# Tuning a minibinder against FliW

The target was the flagellar assembly factor FliW.

Target sequence: MEIETTQFGRIDVREEDVITFPSGMIGFEEVRRYALLDHQPGSVFRFLQAVEEPGLAFILVDPRPFFPEYRLSLRREELAELEPNESGEIEVYGVVTLPGAVEKATVNLKAPVLIHRGRRLGMQWVLEEEDYPTRQLLFDGRWAAVRAG

Starting binder: MTREEFVAGLSPRERRLFEYYEQLQEILERYGPTEEVLRKSPMFPDYAEKVDEYIREFGGRGRRRR

A model of the two together, with the target as the first chain:
């Protein structure tokens, strides 16, 4: 299928790459269909582009390469919207907020985005018992110093 | 210091993190800040603030009903 996007122009999206969020994303609960797009081959960043809202996209990242101790303990009932008969295929992402400088970029570790690729279902879940921040810095300041030099 | 000289001094983990930094820098240069992307949607100017508001109002695991 072909969709319009503000950031990527007109793009072709395979139906198997369309993820349904039955409850939507927080703040966008009525927008339920998203395309999961690679930034580029090999990149750890992906885009979650609303199929029906050209101007709505999120940057997603798997937080575990940045934070190896990041873990989720979710009960089967908490995953019900993903219909998880095949639990090993659930991907975990944090939403990235990217201001005007990469050294200020954050990831939301408190409200992860969960995607079951086999079912093409997604959900955003708020972790209550884990003391994770909503705005965890992805990078320390040393990378900015290198770019400036 | 060149990029090559800097990278030569990094551990394997630090090198991967620097590559991730460069990937996000490319995203920033090509598409701009996420606040600008979200501002192009008239309904949702700041996603991080919407999540904070949700947590303050409803708090707790999952999605609470009103």
């Amino acid at each position: 299928m072909e969709i319009e996007t503000t950031q990527f122009g007109r793009i072709d999206v395979r139906e198997e790459d369309v993820i349904t969020f039955p409850s939507g994303m927080i703040g966008f609960e009525e927008v339920r269909r998203y395309a999961l797009l690679d930034h580029q081959p090999g990149s750890v960043f992906r885009f979650l582009q609303a199929v029906e809202e050209p101007g709505l996209a999120f940057i997603l990242v798997d937080p575990r390469p940045f934070f190896p101790e990041y873990r989720l303990s979710l009960r089967r009932e908490e995953l019900a919207e993903l219909e998880p008969n095949e639990s090993g295929e659930i991907e975990v992402y944090g939403v990235v907020t990217l201001p005007g400088a990469v050294e200020k970029a954050t990831v939301n570790l408190k409200a992860p985005v969960l995607i079951h690729r086999g079912r093409r279902l997604g959900m955003q879940w708020v972790l209550e018992e884990e003391d994770y921040p909503t705005r965890q810095l992805l990078f320390d300041g040393r990378w900015a110093a290198v770019r400036a030099g | 210091m060149t990029r090559e000289e800097f990278v030569a001094g990094l551990s394997p983990r630090e090198r991967r993190l620097f590559e991730y930094y460069e990937q996000l820098q490319e995203i920033l240069e090509r598409y701009g800040p996420t606040e600008e992307v979200l501002r192009k949607s008239p309904m949702f100017p700041d996603y991080a603030e919407k999540v904070d508001e949700y947590i303050r109002e409803f708090g707790g695991r999952g999605r609470r009903r009103r």

All structures and binding changes described here were computed predictions, not lab measurements.

## Helix 4 and the loop leading into it

For the first design, carrying P45T, Y47N and R63I, binding was expected to be stronger than the starting binder's. Unlike proline, threonine has a backbone NH to donate, and the binder's T45 made a backbone hydrogen bond with target A57 while settling against target F28, L56 and F58. In helix 4, N47 gave up some packing but added a hydrogen bond to target N108, while I63 in the tail lost hydrogen bonds. All three mutations went into the running best, their separate effects unknown.

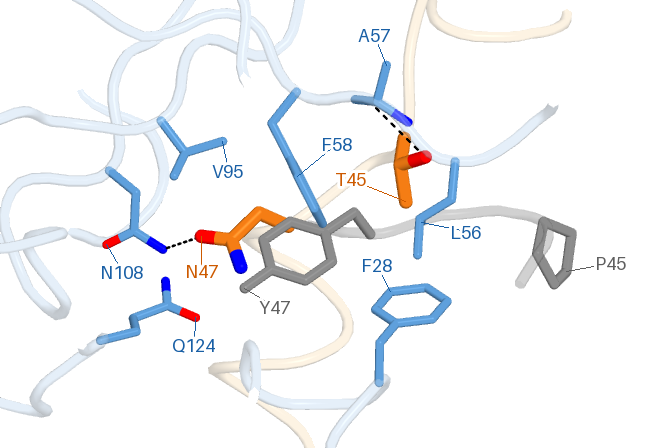
Y47N and P45T near target F28, A57, F58 and N108, with old side chains gray, new ones orange and target residues blue. These views use one predicted model apiece and draw its polar contacts as dashes; the text follows the consensus of the predictions, so the two can differ.

## Helix 2 and the central loop

With L24M and N47H, predicted binding went up, and both were kept. On binder helix 2, M24 retained leucine's contacts with target F45, L98 and V102 and also reached target F139, suggesting that a longer, flexible side chain suited this hydrophobic pocket. The binder's H47 put a ring back against target F28 and F58 and hydrogen-bonded to the backbone of target I26.

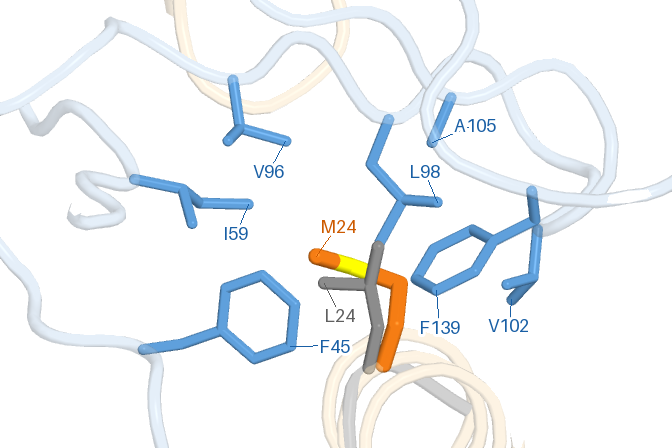
L24M among target F45, L98, V102 and F139.

The binder bearing L28V and F44W was predicted to engage FliW about as tightly as the running best, which stayed in place. The shorter V28 on helix 2 lost target G100, while W44 in the central loop kept target L98 and added a hydrogen bond to target Q7. Gains and losses may have cancelled.

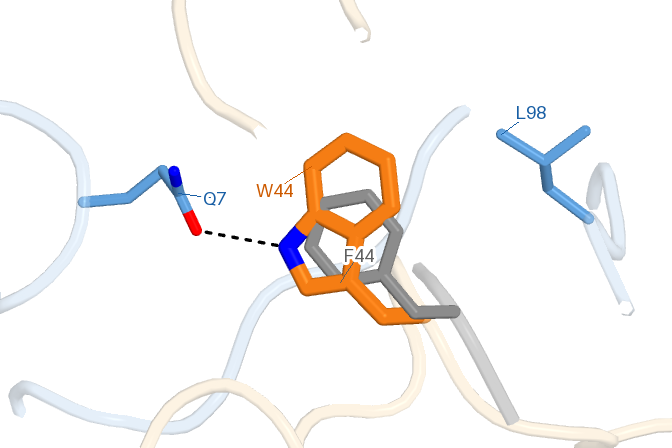
F44W beside target Q7 and L98.

The H47R and I63Q mutations compromised predicted affinity and were dropped. Just past the loop, binder R47 still touched target F28 but lost target F58 and the hydrogen bond to target I26. A long, charged side chain may have fitted this aromatic patch poorly. Binder position 63 had little contact to lose.

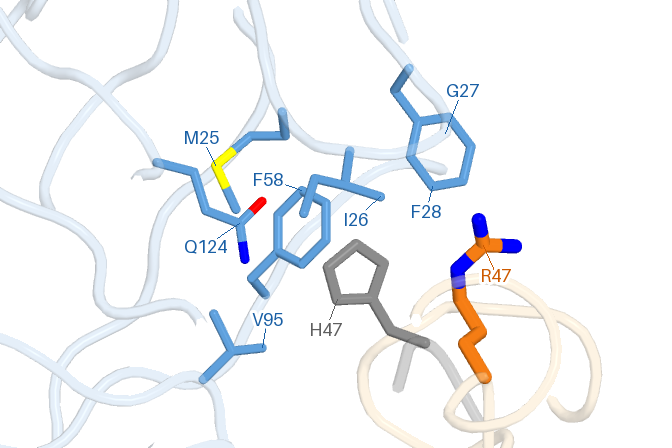
H47R near target I26, F28 and F58.

For the L17Y, M43L and V51F design, expected binding was far weaker than the running best's. The loop's M43 had nestled among target Q7, F47, A57, F58 and I59, with backbone hydrogen bonds to target A57 and L98, but L43 held no lasting contact. Binder Y17 kept its partners and F51 gained some, making the lost loop anchor the likeliest cause, though crowding by either ring remained possible.

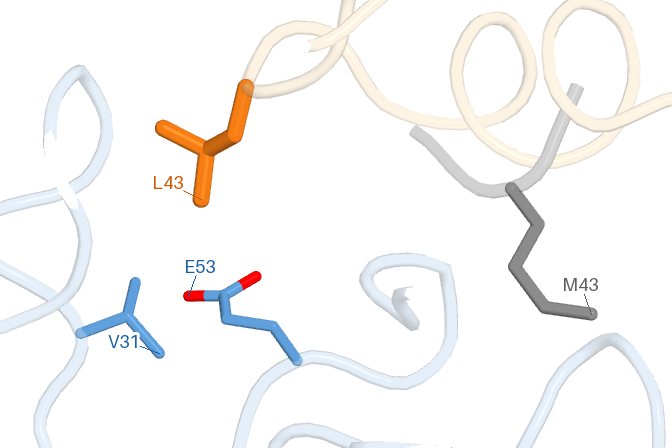
M43L with target V31 and E53, the old binder overlaid on the new pose.

With Q23Y and D46M, predicted binding fell sharply. On helix 2, Q23 had hydrogen-bonded to target S43 and the backbone of target V44, and the bulkier tyrosine bonded to target H39 instead. In the loop, uncharged M46 could not keep aspartate's salt bridge to target R135. Either polar loss could have mattered.

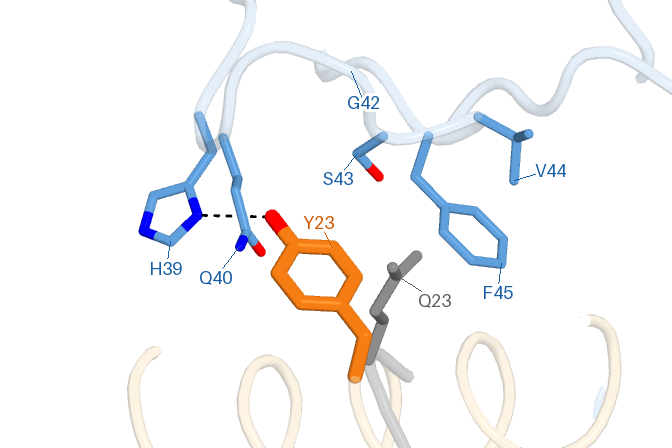
Q23Y beside target H39, S43, V44 and F45.

The binder bearing Y21W, S41H and D46W was modelled as gripping far less tightly than the running best. On helix 2, W21 kept tyrosine's hydrophobic partners but lost target E103. Both new loop residues fell out of contact, costing a hydrogen bond to target A57 and, again, the salt bridge to target R135. That repetition hinted at a role for binder D46 without isolating it.

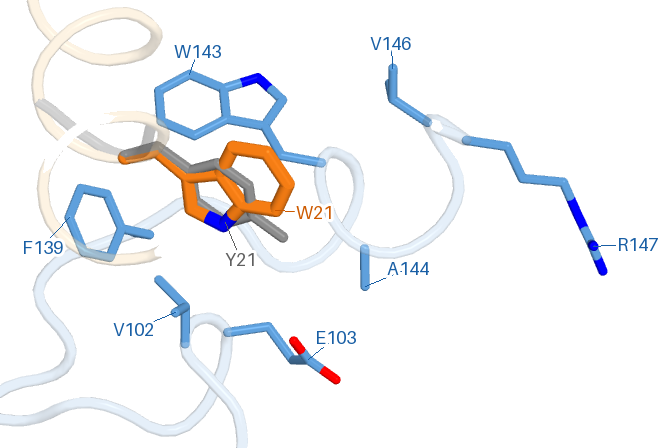
Y21W among target V102, E103, F139 and W143.

The V37I, T45P and H47Y mutations lowered predicted affinity. Locally they looked useful: I37 on helix 3 reached target Q7 and A57, and binder Y47 added contacts with target V95 and Q124. However, binder P42 came away from target F28, L56 and F58. Restoring proline and tyrosine may have shifted the loop into a less favorable arrangement.

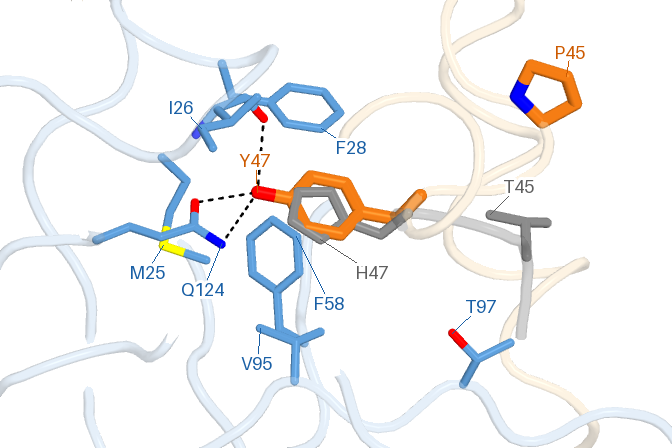
H47Y and T45P near target F28, F58, V95, T97 and Q124.

## Along helices 1, 2 and 3

For the E14R and F18I design, binding was expected to be weaker than the running best's. On helix 2, F18 had rested against target W143 and E14 had grazed it, but neither replacement stayed in contact. Isoleucine probably lacked the reach of the ring, and reversing the nearby charge may also have hurt.

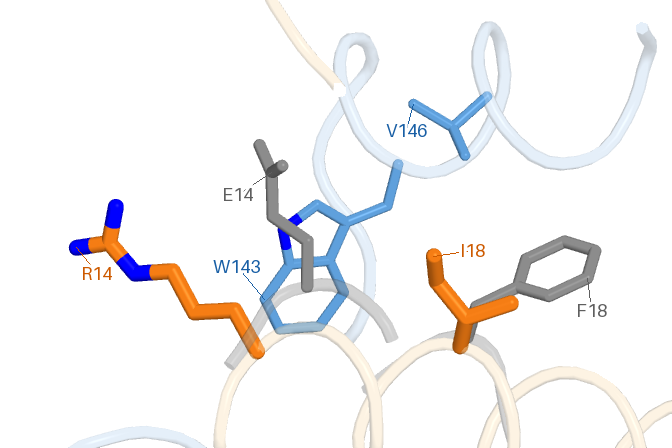
F18I and E14R beside target W143 and V146.

With Y20F and L28R, predicted binding stayed put, and neither was adopted. Binder F20 still lay against target V44 and F66, suggesting that the hydroxyl was dispensable. Binder R28 preserved leucine's packing, plausibly through its long hydrocarbon stem, and added a hydrogen bond to the backbone of target G100.

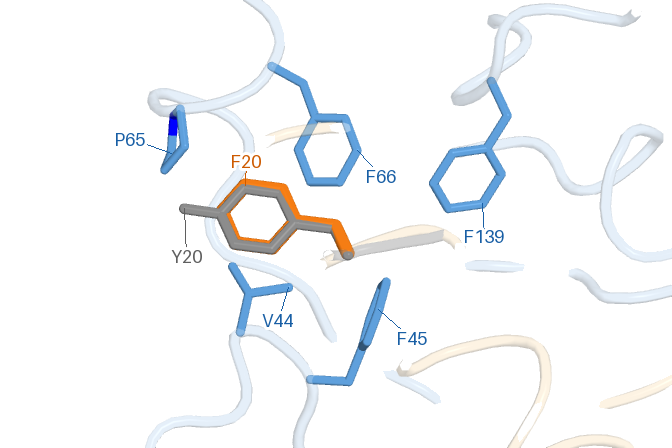
Y20F near target V44, P65, F66 and F139.

The binder bearing Q25F, L38D and R39I was predicted to hold FliW about as tightly as the running best and did not replace it. Binder F25 kept its packing against target V102 and R147 without glutamine's hydrogen bond. On helix 3, D38 let go of target T6 and Q7, and position 39 remained outside the interface.

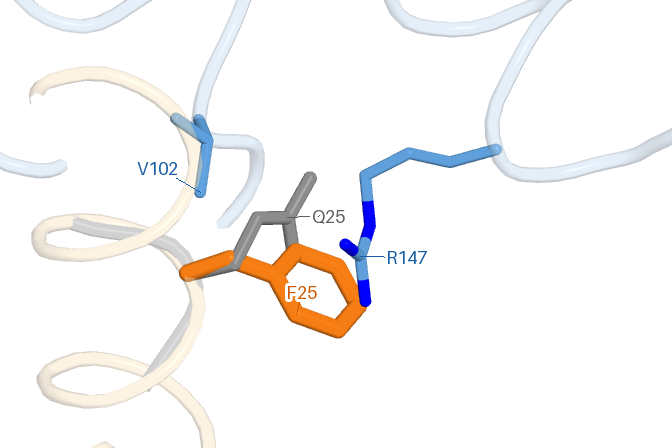
Q25F beside target V102 and R147.

The F6M, E26D and G60A mutations left predicted affinity about level and were not kept. On helix 1, M6 retained target V146 but lost target W143, against which binder L10 and E14 now packed, perhaps in compensation. Binder D26 hydrogen-bonded to target H39 in place of Q40, and the tail's A60 found no partner.

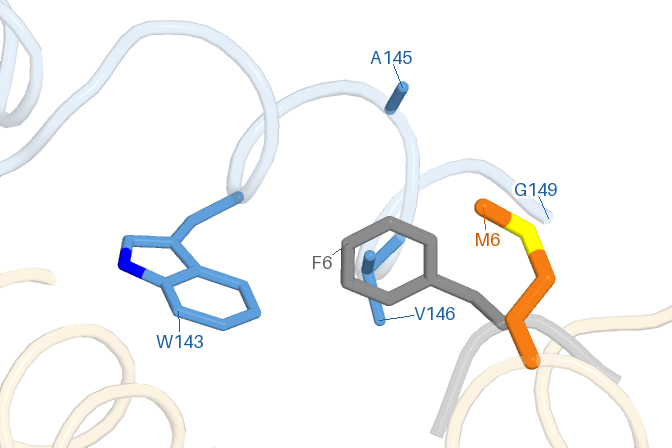
F6M near target W143 and V146.

## The loops and their flanking helices

For the R3K and P42G design, expected binding was weaker than the running best's. On helix 1, K3 made firmer contact with target V146. In the central loop, G42 exchanged proline's packing against target F28, L56 and F58 for a backbone hydrogen bond with target A57. Glycine probably left that hydrophobic patch less covered and the loop more flexible.

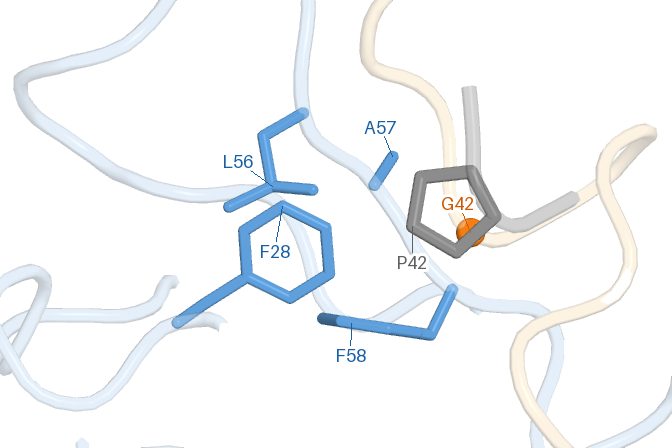
P42G beside target F28, L56, A57 and F58.

With F6L, K50L and I55R, predicted binding went down. Binder L6 kept both of phenylalanine's partners, whereas helix 4 loosened: L50 only brushed target F28, and binder R55 lost target K110 and V126. Placing a positive charge beside the target's lysine may have contributed.

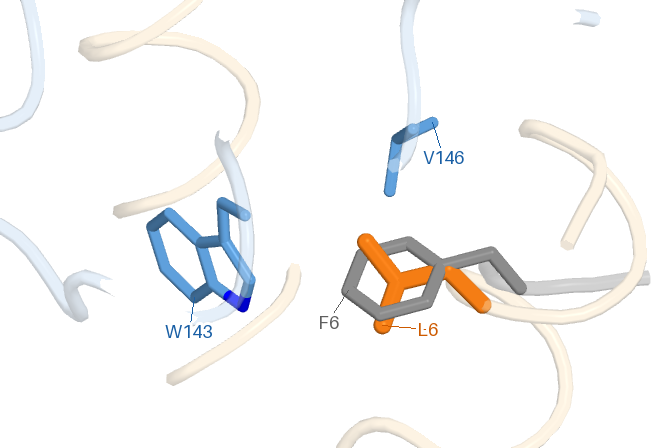
F6L beside target W143 and V146.

The binder bearing L28V, A48G and V51I was modelled as engaging less tightly than the running best. L28V had appeared earlier in a neutral design, and binder I51 kept valine's contacts with target I26 and A111. Suspicion therefore fell on binder G48, which lost alanine's packing against target T134 and R135. Although its backbone hydrogen-bonded to that arginine, glycine also tends to destabilize helices.

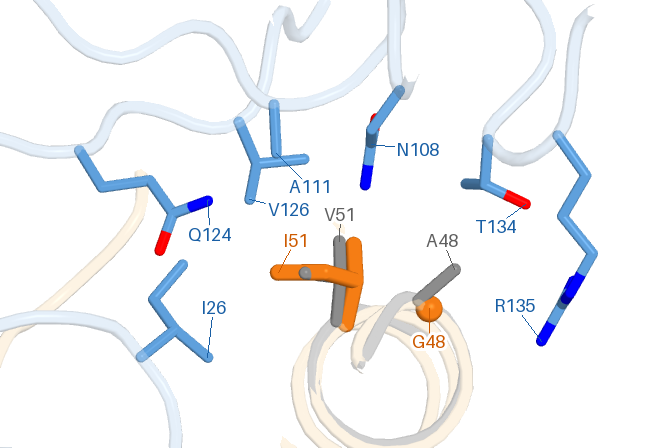
V51I and A48G near target I26, A111, T134 and R135.

The L38R and I63R mutations boosted predicted affinity and entered the running best. On helix 3, position 38 moved from target T6 and Q7 to target G100. In the tail, the restored R63 merely grazed target S23, much as isoleucine had grazed target W125. These sparse contacts did not explain the gain.

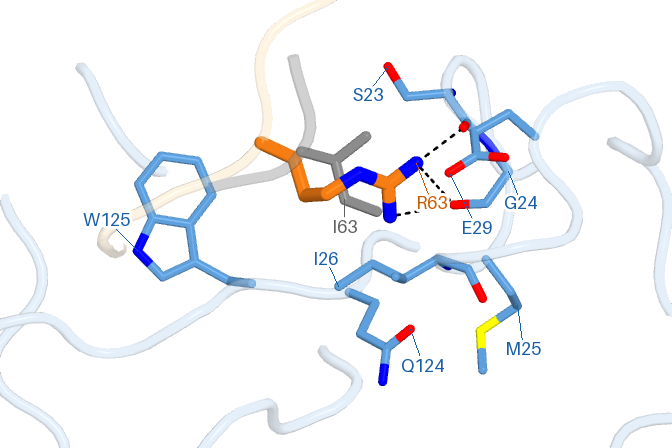
I63R near target S23, I26 and W125.

For the F6L and V37A design, binding was expected to be on par with the running best's, so neither was kept. Binder L6 still lay against target W143 and V146, and binder A37, like valine, only skimmed target Q7. This suggested that the earlier decline involving F6L had come from its helix 4 companions.

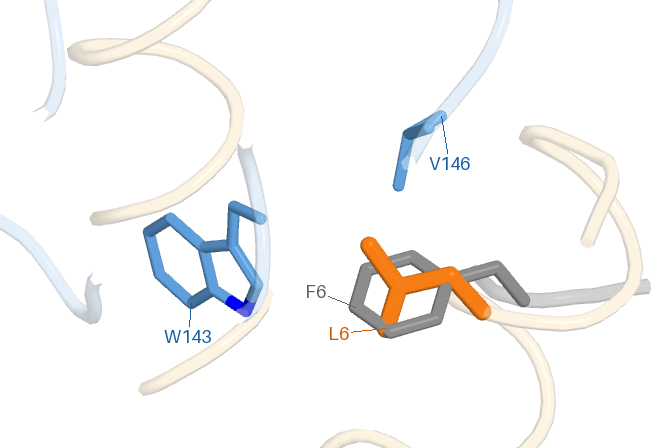
F6L with target W143 and V146.

## The interface as a whole

The best design overall differed from the start by L24M, L38R, P45T and Y47H. It was predicted to bind far better, with a confidently modelled interface.

Final binder: MTREEFVAGLSPRERRLFEYYEQMQEILERYGPTEEVRRKSPMFTDHAEKVDEYIREFGGRGRRRR

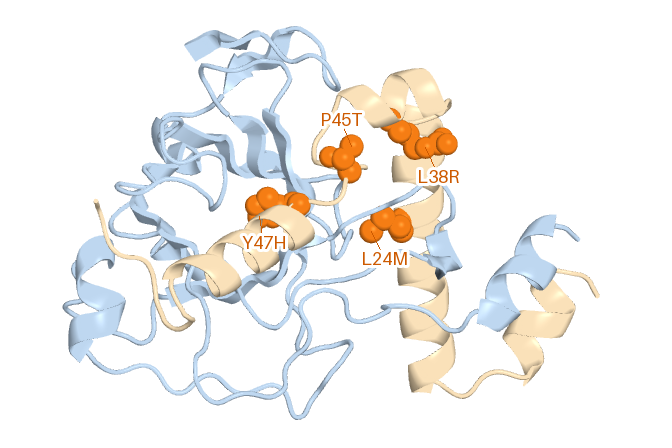
The final complex, with FliW pale blue, the binder pale orange and side chains that differ from the start as orange spheres.

The predictions favored two main helices joined by a well-anchored loop. On binder helix 2, that meant methionine at 24 in the pocket around target F45 and F139, aromatic rings at 18 and 21 against target W143, and a hydrogen-bonding glutamine at 23. In the loop, the favored designs had P42 covering target L56 and F58, M43 supplying both packing and backbone hydrogen bonds, threonine at 45, and an acidic D46 facing target R135. Helix 4 did best with histidine at 47, alanine at 48, lysine at 50 and branched hydrophobic residues at 51 and 55.

Binder positions 6, 20, 25, 26, 28 and 44 appeared more forgiving, and arginines at 38 and 63 were favored as a pair. Because mutations came in groups, each single-residue preference remained an inference. With that caveat, the predictions argued against glycine at 42 or 48, arginine at 47 or 55, and above all combinations that dislodged the binder's M43 or removed its D46 salt bridge.